Client: My target is a DUF3168 domain-containing protein from Xanthobacter.

Target sequence: MSARPEATIVDLLSAKLAALVFSPAIPIAWPHVPFTPPASPRLWLEAWPMFNTTGNLFLGNGDPSLHLGIMQVTVVSPLGEGATPALGIAEQVAAHFAKGTRLQSEDVDLRIYEKPSISTPFKDEGDLRTAVSIRWRVVI

Starting binder sequence: SEERRRLERALRKAERYLRKLLKAGLPFTPDEAESILRQLADWFFGGPAPAVRVEFAIEDGRLVLVRAEIA

Backbone model:
């Protein structure tokens, strides 16, 4: 039995995100990794890979292992600068994970099958948040 | 118990954040929204949370979270 694909999926998505270059650089907060928000500028990305465990049960029509999920990449930015800078960054993230993107390892073939969705910016706990939802799938 | 209260706080945080995502125009299906809610609850709880029962509705063409409870 091959290794469980979840760690590989997270590694592929994380490596893809880390390869996106900003000038100046924008730090990335990874799940369960200590992170100190930068002060100047107060700007970072949060990466939240999420697995859709409920939907897989209904795909038994001959698909032996279909894994679905969403990676949320959230632009966290200062409240006082308006929405346009945050939306510009979110658009770069979305373009980096454009529909048709394929990420591969020896064990996993991951596809971005829809254009990523970008939220309107919203306030949460003193920061402006703009969420990019990146739908991915893996067939094993 | 203290663990159940911690679970309920984690679920309420997840619920509030999901409502913000939905209000911000992200087009989730009910299955996707439920999966996101469960994983947010796990993250706020700091470990696997027990089963959650969820109810969604469509109001004015938009997905709305009606109720989320620890099963």
């Amino acid at each position: 039995m091959s290794a469980r694909p979840e760690a590989t999926i997270v590694d592929l998505l994380s490596a893809k995100l880390a390869a996106l270059v900003f000038s100046p650089a924008i730090p990335i907060a990874w799940p369960h990794v200590p992170f100190t928000p930068p002060a100047s500028p107060r700007l970072w990305l949060e990466a939240w890979p999420m697995f859709n465990t409920t939907g897989n049960l209904f795909l038994g029509n001959g698909d032996p292992s279909l894994h679905l999920g969403i990676m949320q990449v959230t632009v966290v930015s200062p409240l006082g600068e308006g929405a346009t800078p945050a939306l510009g960054i979110a658009e770069q993230v979305a373009a980096h994970f454009a529909k048709g993107t394929r990420l591969q390892s020896e064990d996993v073939d991951l596809r971005i099958y829809e254009k990523p969705s970008i939220s309107t910016p919203f306030k949460d706990e003193g920061d402006l948040r703009t969420a990019v939802s990146i739908r991915w799938r893996v067939v094993i | 118990s203290e663990e159940r209260r911690r679970l309920e706080r984690a679920l309420r945080k997840a619920e509030r954040y999901l409502r913000k995502l939905l209000k911000a125009g992200l087009p989730f299906t009910p299955d996707e929204a439920e999966s996101i809610l469960r994983q947010l609850a796990d993250w706020f709880f700091g470990g696997p949370a027990p089963a959650v029962r969820v109810e969604f509705a469509i109001e004015d063409g938009r997905l709305v979270l009606v109720r989320a409870e620890i099963a």

Consultant: Every structure and binding effect I describe is computed, and none is measured.

Client: Tell me if K20D, L26R, S35Y and I36L together compromise binding.

Consultant: Yes, predicted binding is severely compromised, with no reliable bound structure. In the starting design, the binder's Lys20 forms a salt bridge with the target's Asp124, so an aspartate there could turn attraction into repulsion. With four replacements at once, though, none can be singled out. The starting design remains the baseline.

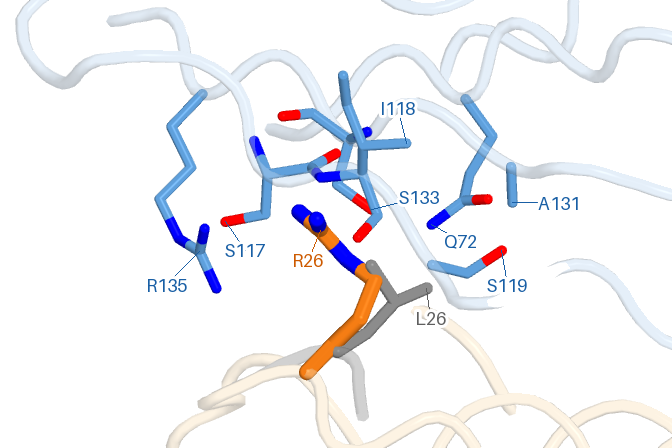
L26R, overlaid on the earlier design's pose near target Ser117, Ser119 and Arg135, with the old side chain gray, the new one orange and target residues blue. In every panel, a dashed line is a polar contact in that particular model; the discussion ignores those that don't recur across predictions.

Client: What does Y17H with L26T do to the binder's affinity?

Consultant: It lowers predicted affinity sharply, again leaving no trustworthy pose. The binder's Tyr17, on the first helix, lies against target Trp48, Phe122, Asp124 and Arg129, while its loop residue Leu26 rests on target Ser117 and Ser119. Both replacements are smaller and more polar, so either might sacrifice packing. Neither is kept.

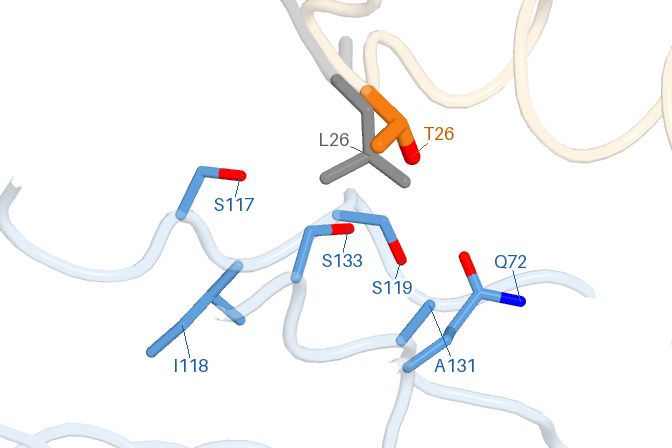
L26T beside target Ser117, Ile118 and Ser119.

Client: Does F28T strengthen or weaken the complex?

Consultant: It weakens the modelled complex. The binder's Phe28, in the loop between the helices, covers target Ile70. Threonine instead hydrogen-bonds to target Arg135, which loses its bond to the backbone of binder Pro27. Binder Ile36 picks up contact with target Ile70, but apparently cannot make up for the ring. Phe28 stays.

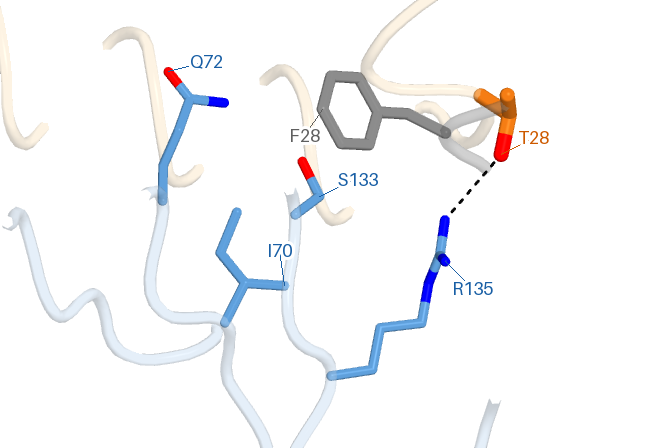
F28T with target Ile70 and Arg135.

Client: Is Q39N worth synthesizing if my goal is tighter binding?

Consultant: Likely yes, since predicted binding improves. On the binder's second helix, Gln39 touches target Met50 and hydrogen-bonds to the backbone of target Phe51. The shorter asparagine keeps the former contact and loses the bond, so the contacts don't explain the gain. This mutant becomes the baseline.

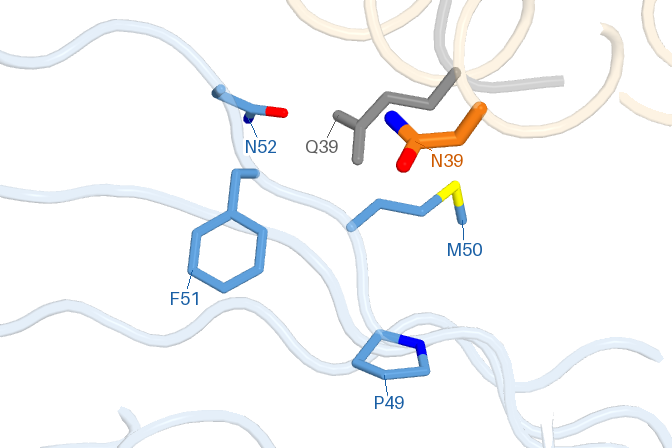
Q39N near target Met50 and Phe51.

Client: What is the expected affinity change for Y17G, N39K, W43V and G47H combined?

Consultant: A large predicted decrease, with no dependable pose. The mutant strips the rings from binder Tyr17 and Trp43, both of which lean on target Trp48, and puts a charge beside target Met50. Glycine also tends to destabilize helices. Any of these could contribute, and the baseline stands.

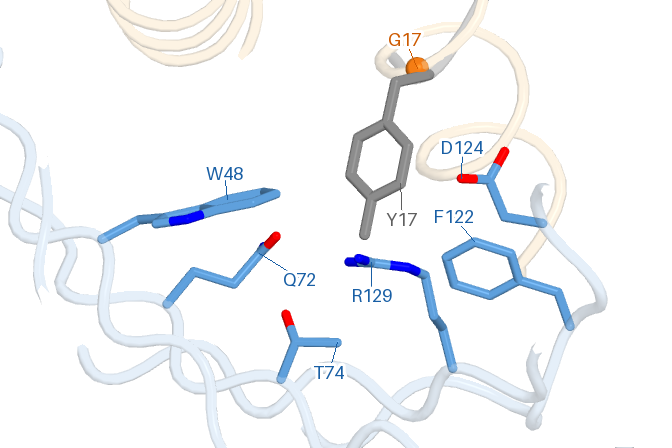
Y17G, overlaid on the earlier design's pose, with target Trp48, Phe122, Asp124 and Arg129.

Client: Tell me if F28V compromises binding.

Consultant: It does, in the prediction. Valine only grazes target Arg135 and gives up the contact with target Ile70, while binder Leu26 loses touch with target Ser117. Since threonine also fares worse, nonpolar character alone seems insufficient here, and the ring's reach probably matters. We keep Phe28.

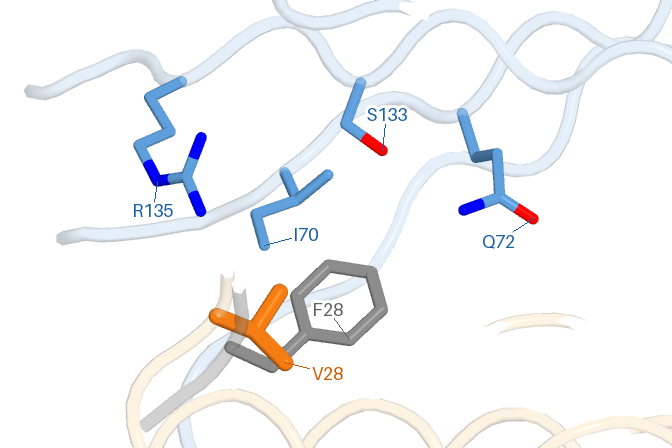
F28V with target Ile70 and Arg135.

Client: What do N39F and L40R together do to affinity?

Consultant: They raise predicted affinity. The binder's Phe39 extends beyond target Met50 to Pro31 and Trp48, a nonpolar patch that suits an aromatic ring. Binder Arg40 retains leucine's contact with target Trp48 and adds a salt bridge to target Glu46, though it sits near the like-charged target Arg129. Elsewhere, binder Arg16 pairs with target Glu125, and binder Tyr17 shifts its hydrogen bond from target Arg129 to Gln72. I can't divide the credit, and both replacements enter the baseline.

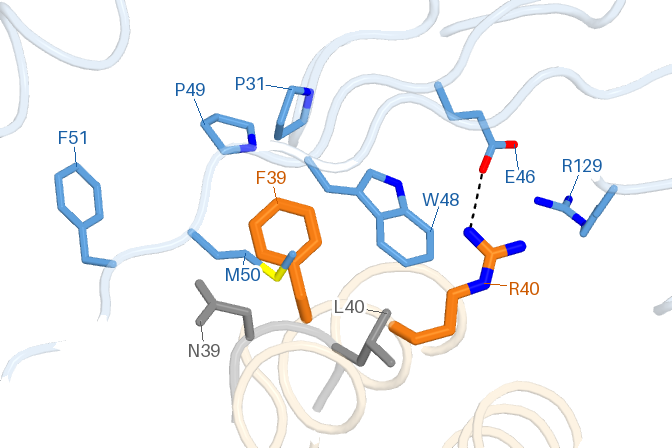
N39F and L40R among target Pro31, Glu46, Trp48, Met50 and Arg129.

Client: Does Y17M strengthen or weaken the complex?

Consultant: It greatly weakens the predicted complex. Methionine keeps contact with target Phe122 but loses target Trp48, Asp124 and Arg129, along with the hydrogen bond to Gln72. Binder Arg40 takes over that bond and abandons target Glu46. A flexible chain seems a poor substitute for a broad ring with a polar tip, so Tyr17 stays.

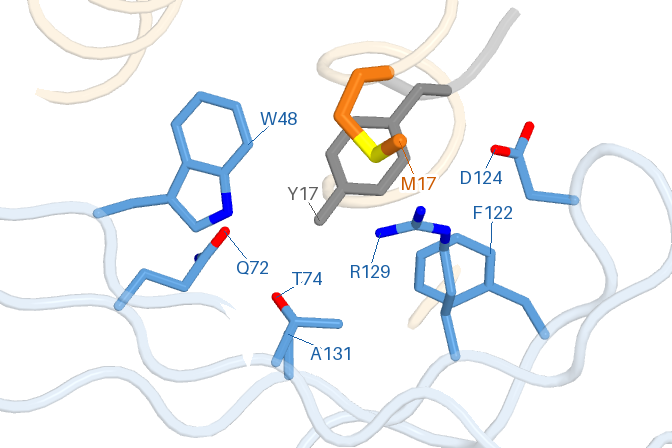
Y17M with target Trp48, Gln72, Phe122 and Arg129.

Client: Is I58L worth making for tighter binding?

Consultant: Probably not, as predicted binding looks unchanged. Position 58 lies on the binder's first strand, and neither side chain has a lasting contact with the target. Binder Glu34 newly touches target Thr53, to no evident benefit. The baseline is unchanged.

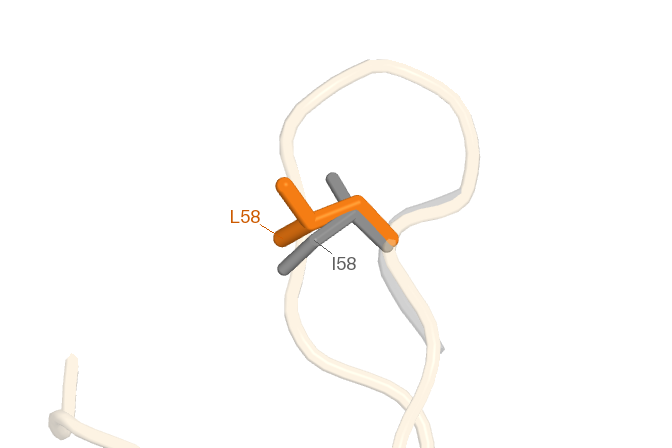
I58L, with no target residue close enough to draw.

Client: What affinity change should I expect from F28Y?

Consultant: None to speak of in the model. Tyrosine preserves the ring against target Ile70, and its hydroxyl adds hydrogen bonds to target Gln72 and Ser133. Those may merely repay the cost of taking polar groups out of water. Either ring appears acceptable, and the baseline retains phenylalanine.

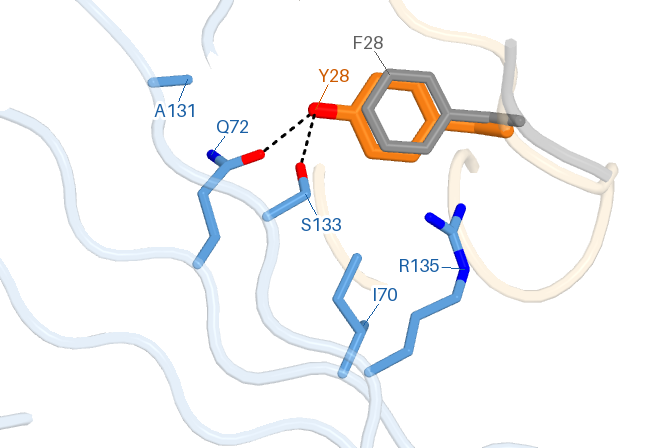
F28Y with target Ile70, Gln72 and Ser133.

Client: Tell me if W43Y compromises binding.

Consultant: Yes, predicted binding suffers. The binder's Trp43, on the second helix, spans target Ala29, Glu46 and Trp48, whereas tyrosine just brushes target His32. Binder Tyr17 also loses its hold on target Gln72 and Arg129. Tryptophan's larger double ring probably fills this site better, and it stays.

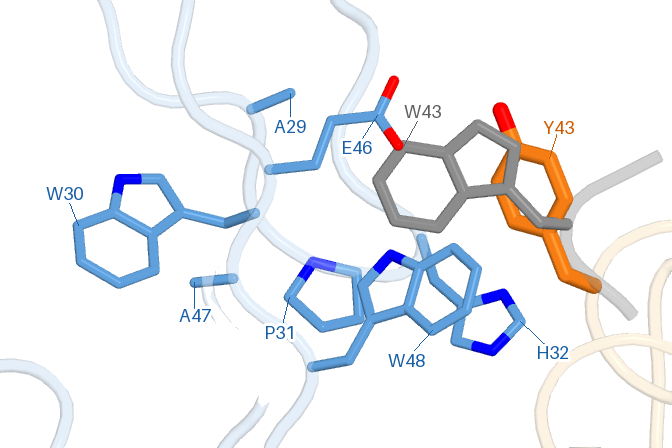
W43Y near target Ala29, His32, Glu46 and Trp48.

Client: What do A24V, L26R, F39Q and F44P do to affinity as a set?

Consultant: They lower it, by the prediction. Binder Val24 keeps alanine's backbone-to-backbone hydrogen bond with target Thr120 but loses another bond to that residue. Binder Arg26 lets go of target Ile118 and Ser119, Gln39 of target Pro31, and Pro44 of target Glu125. Proline may also distort the helix. The losses are too widespread to blame one replacement, and none is adopted.

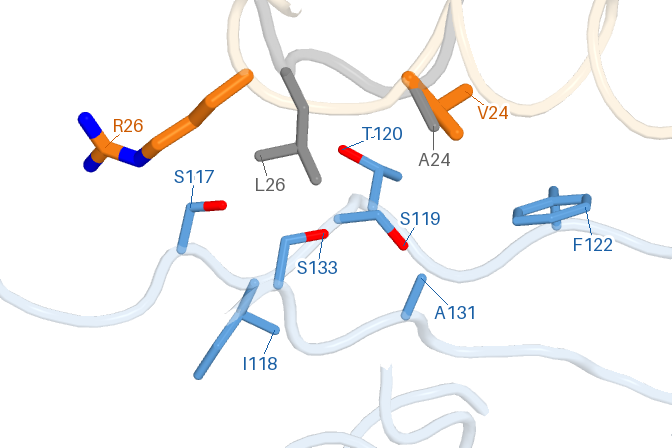
L26R and A24V along target Ser117, Ser119, Thr120 and Phe122.

Client: Do A24G, F28R, F39Y and R40Q jointly strengthen or weaken the complex?

Consultant: They weaken it drastically in the prediction, which yields no credible pose. Binder Arg28 would bring positive charge near target Arg135 in place of the ring on target Ile70. Binder Gln40 cannot form the salt bridge to target Glu46, and Gly24 may loosen the binder's loop. These remain possibilities, and the baseline holds.

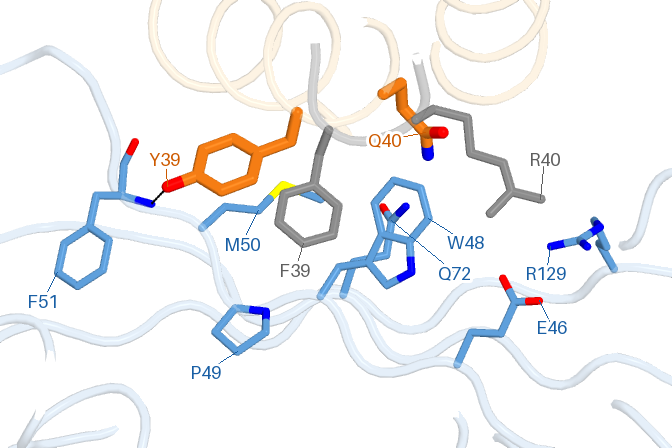
F39Y and R40Q with target Glu46, Trp48, Met50 and Arg129.

Client: Is Y17L worth synthesizing for tighter binding?

Consultant: No, it is predicted to bind much worse. Like methionine, leucine retains only target Phe122 among tyrosine's partners, and binder Arg40 again trades target Glu46 for Gln72. The site seems to need more than a nonpolar side chain, although these mutants don't separate the ring's contribution from the hydroxyl's. Tyr17 remains.

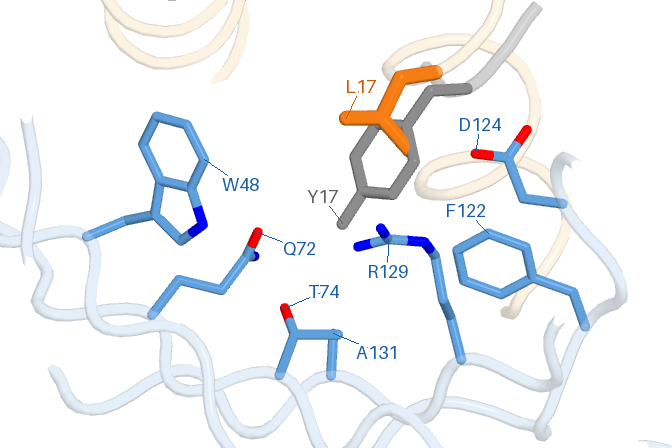
Y17L with target Trp48, Gln72, Phe122 and Arg129.

Client: What is the expected affinity change for S35N, D42S, G47R and I58L together?

Consultant: A predicted increase. Binder Asn35 keeps serine's contact with target Met50, and its amide reaches the backbone of target Phe51. Binder Ser42 skims target His32, while Arg47 and Leu58 make no persistent contact. Binder Glu32 gains a hydrogen bond to target Asn52 and binder Pro48 meets target His32, though the bridge from binder Arg40 to target Glu46 disappears. I58L was neutral alone, which points toward the others without isolating one. All four join the baseline.

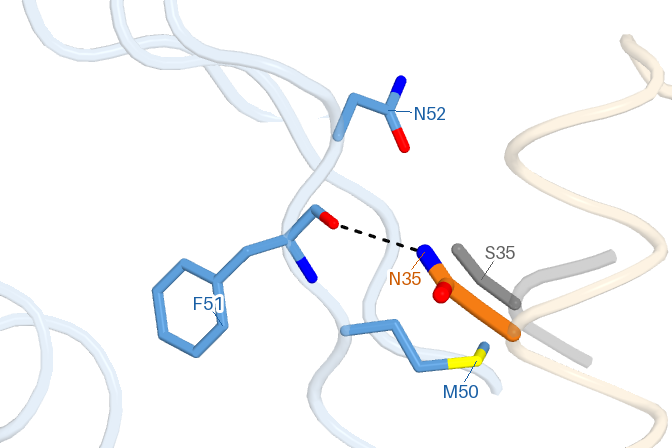
S35N beside target Met50, Phe51 and Asn52.

Client: Tell me if K13N, K20Y, L26Q and P48E together compromise binding.

Consultant: Yes, predicted binding falls steeply. Binder Tyr20 still touches target Phe122, but forfeits lysine's salt bridge to target Asp124 and its bond to the backbone of target Lys123. Binder Glu48 loses proline's contact with target His32. New hydrogen bonds do form, from binder Asn13 to target Glu125, and from binder Gln26 to target Ser133 and the backbones of Ser117 and Ala131. They don't rescue the combination, so the baseline stays.

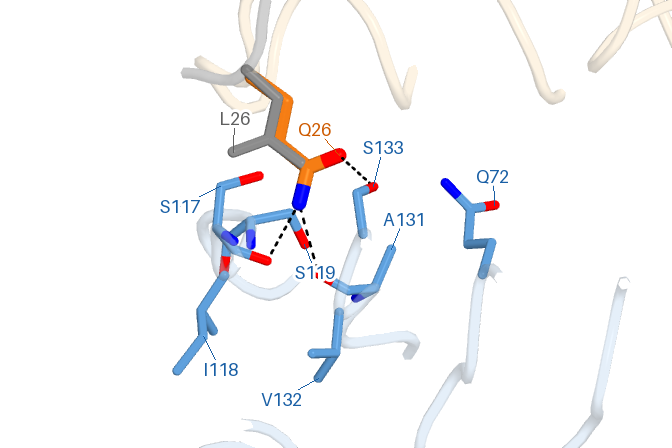
L26Q with target Ser117, Ile118, Ser119, Ala131 and Ser133.

Client: What does the binder replacement I70P do to affinity?

Consultant: It raises predicted affinity. This position is on the binder's second strand, and neither isoleucine nor proline steadily touches the target. Binder Leu26 gains contact with target Ala131 and binder Trp43 with target Pro37, while binder Asn35 loses its bond to the backbone of target Phe51. The effect may be indirect, as the contacts offer no clear cause. This becomes the baseline.

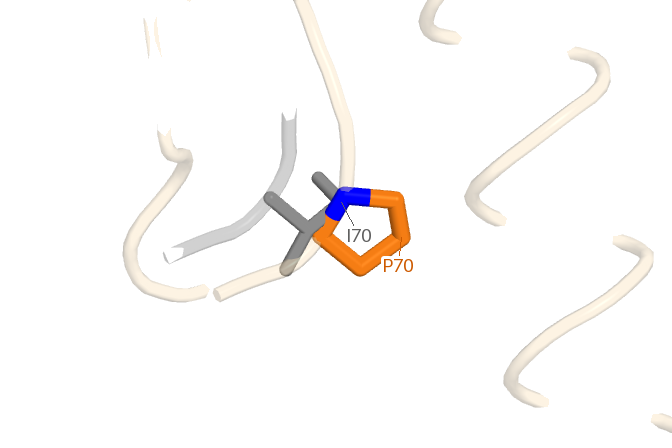
Binder I70P, with no target residue near enough to draw.

Client: Which design is best overall?

Consultant: That last mutant, which is predicted to bind far better than the start, with a confidently modelled interface. It carries S35N, Q39F, L40R, D42S, G47R, I58L and I70P.

Final sequence: SEERRRLERALRKAERYLRKLLKAGLPFTPDEAENILRFRASWFFGRPAPAVRVEFALEDGRLVLVRAEPA

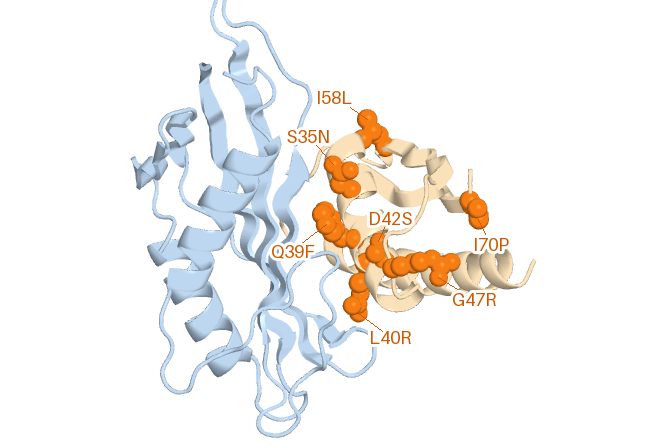
The whole final complex, with the target pale blue, the binder pale orange and the side chains that differ from the start as orange spheres.

Client: So what does this target want from a binder?

Consultant: The predictions favor aromatic side chains against its exposed strands. The clearest case is binder Tyr17, which spans target Trp48 and Phe122 and hydrogen-bonds to Gln72. They also favor tryptophan at binder position 43, near target Glu46, and phenylalanine or tyrosine at binder position 28, over target Ile70.

Other preferences are less certain because they rest on combined replacements. These include binder Phe39 on target Pro31, Trp48 and Met50, binder Asn35 beside target Met50, and positive charge from binder Arg16, Lys20 and Arg40 facing target Glu125 and Asp124. In the binder's loop, the best design keeps a small Ala24 bonded backbone to backbone with target Thr120, and a nonpolar Leu26 along target Ser117 to Ser119.

The predictions argue against aliphatic substitutes at binder position 17, short side chains at 28 and a smaller ring at 43. They also discourage giving up packing for extra hydrogen bonds, which by themselves are no assurance of better modelled binding.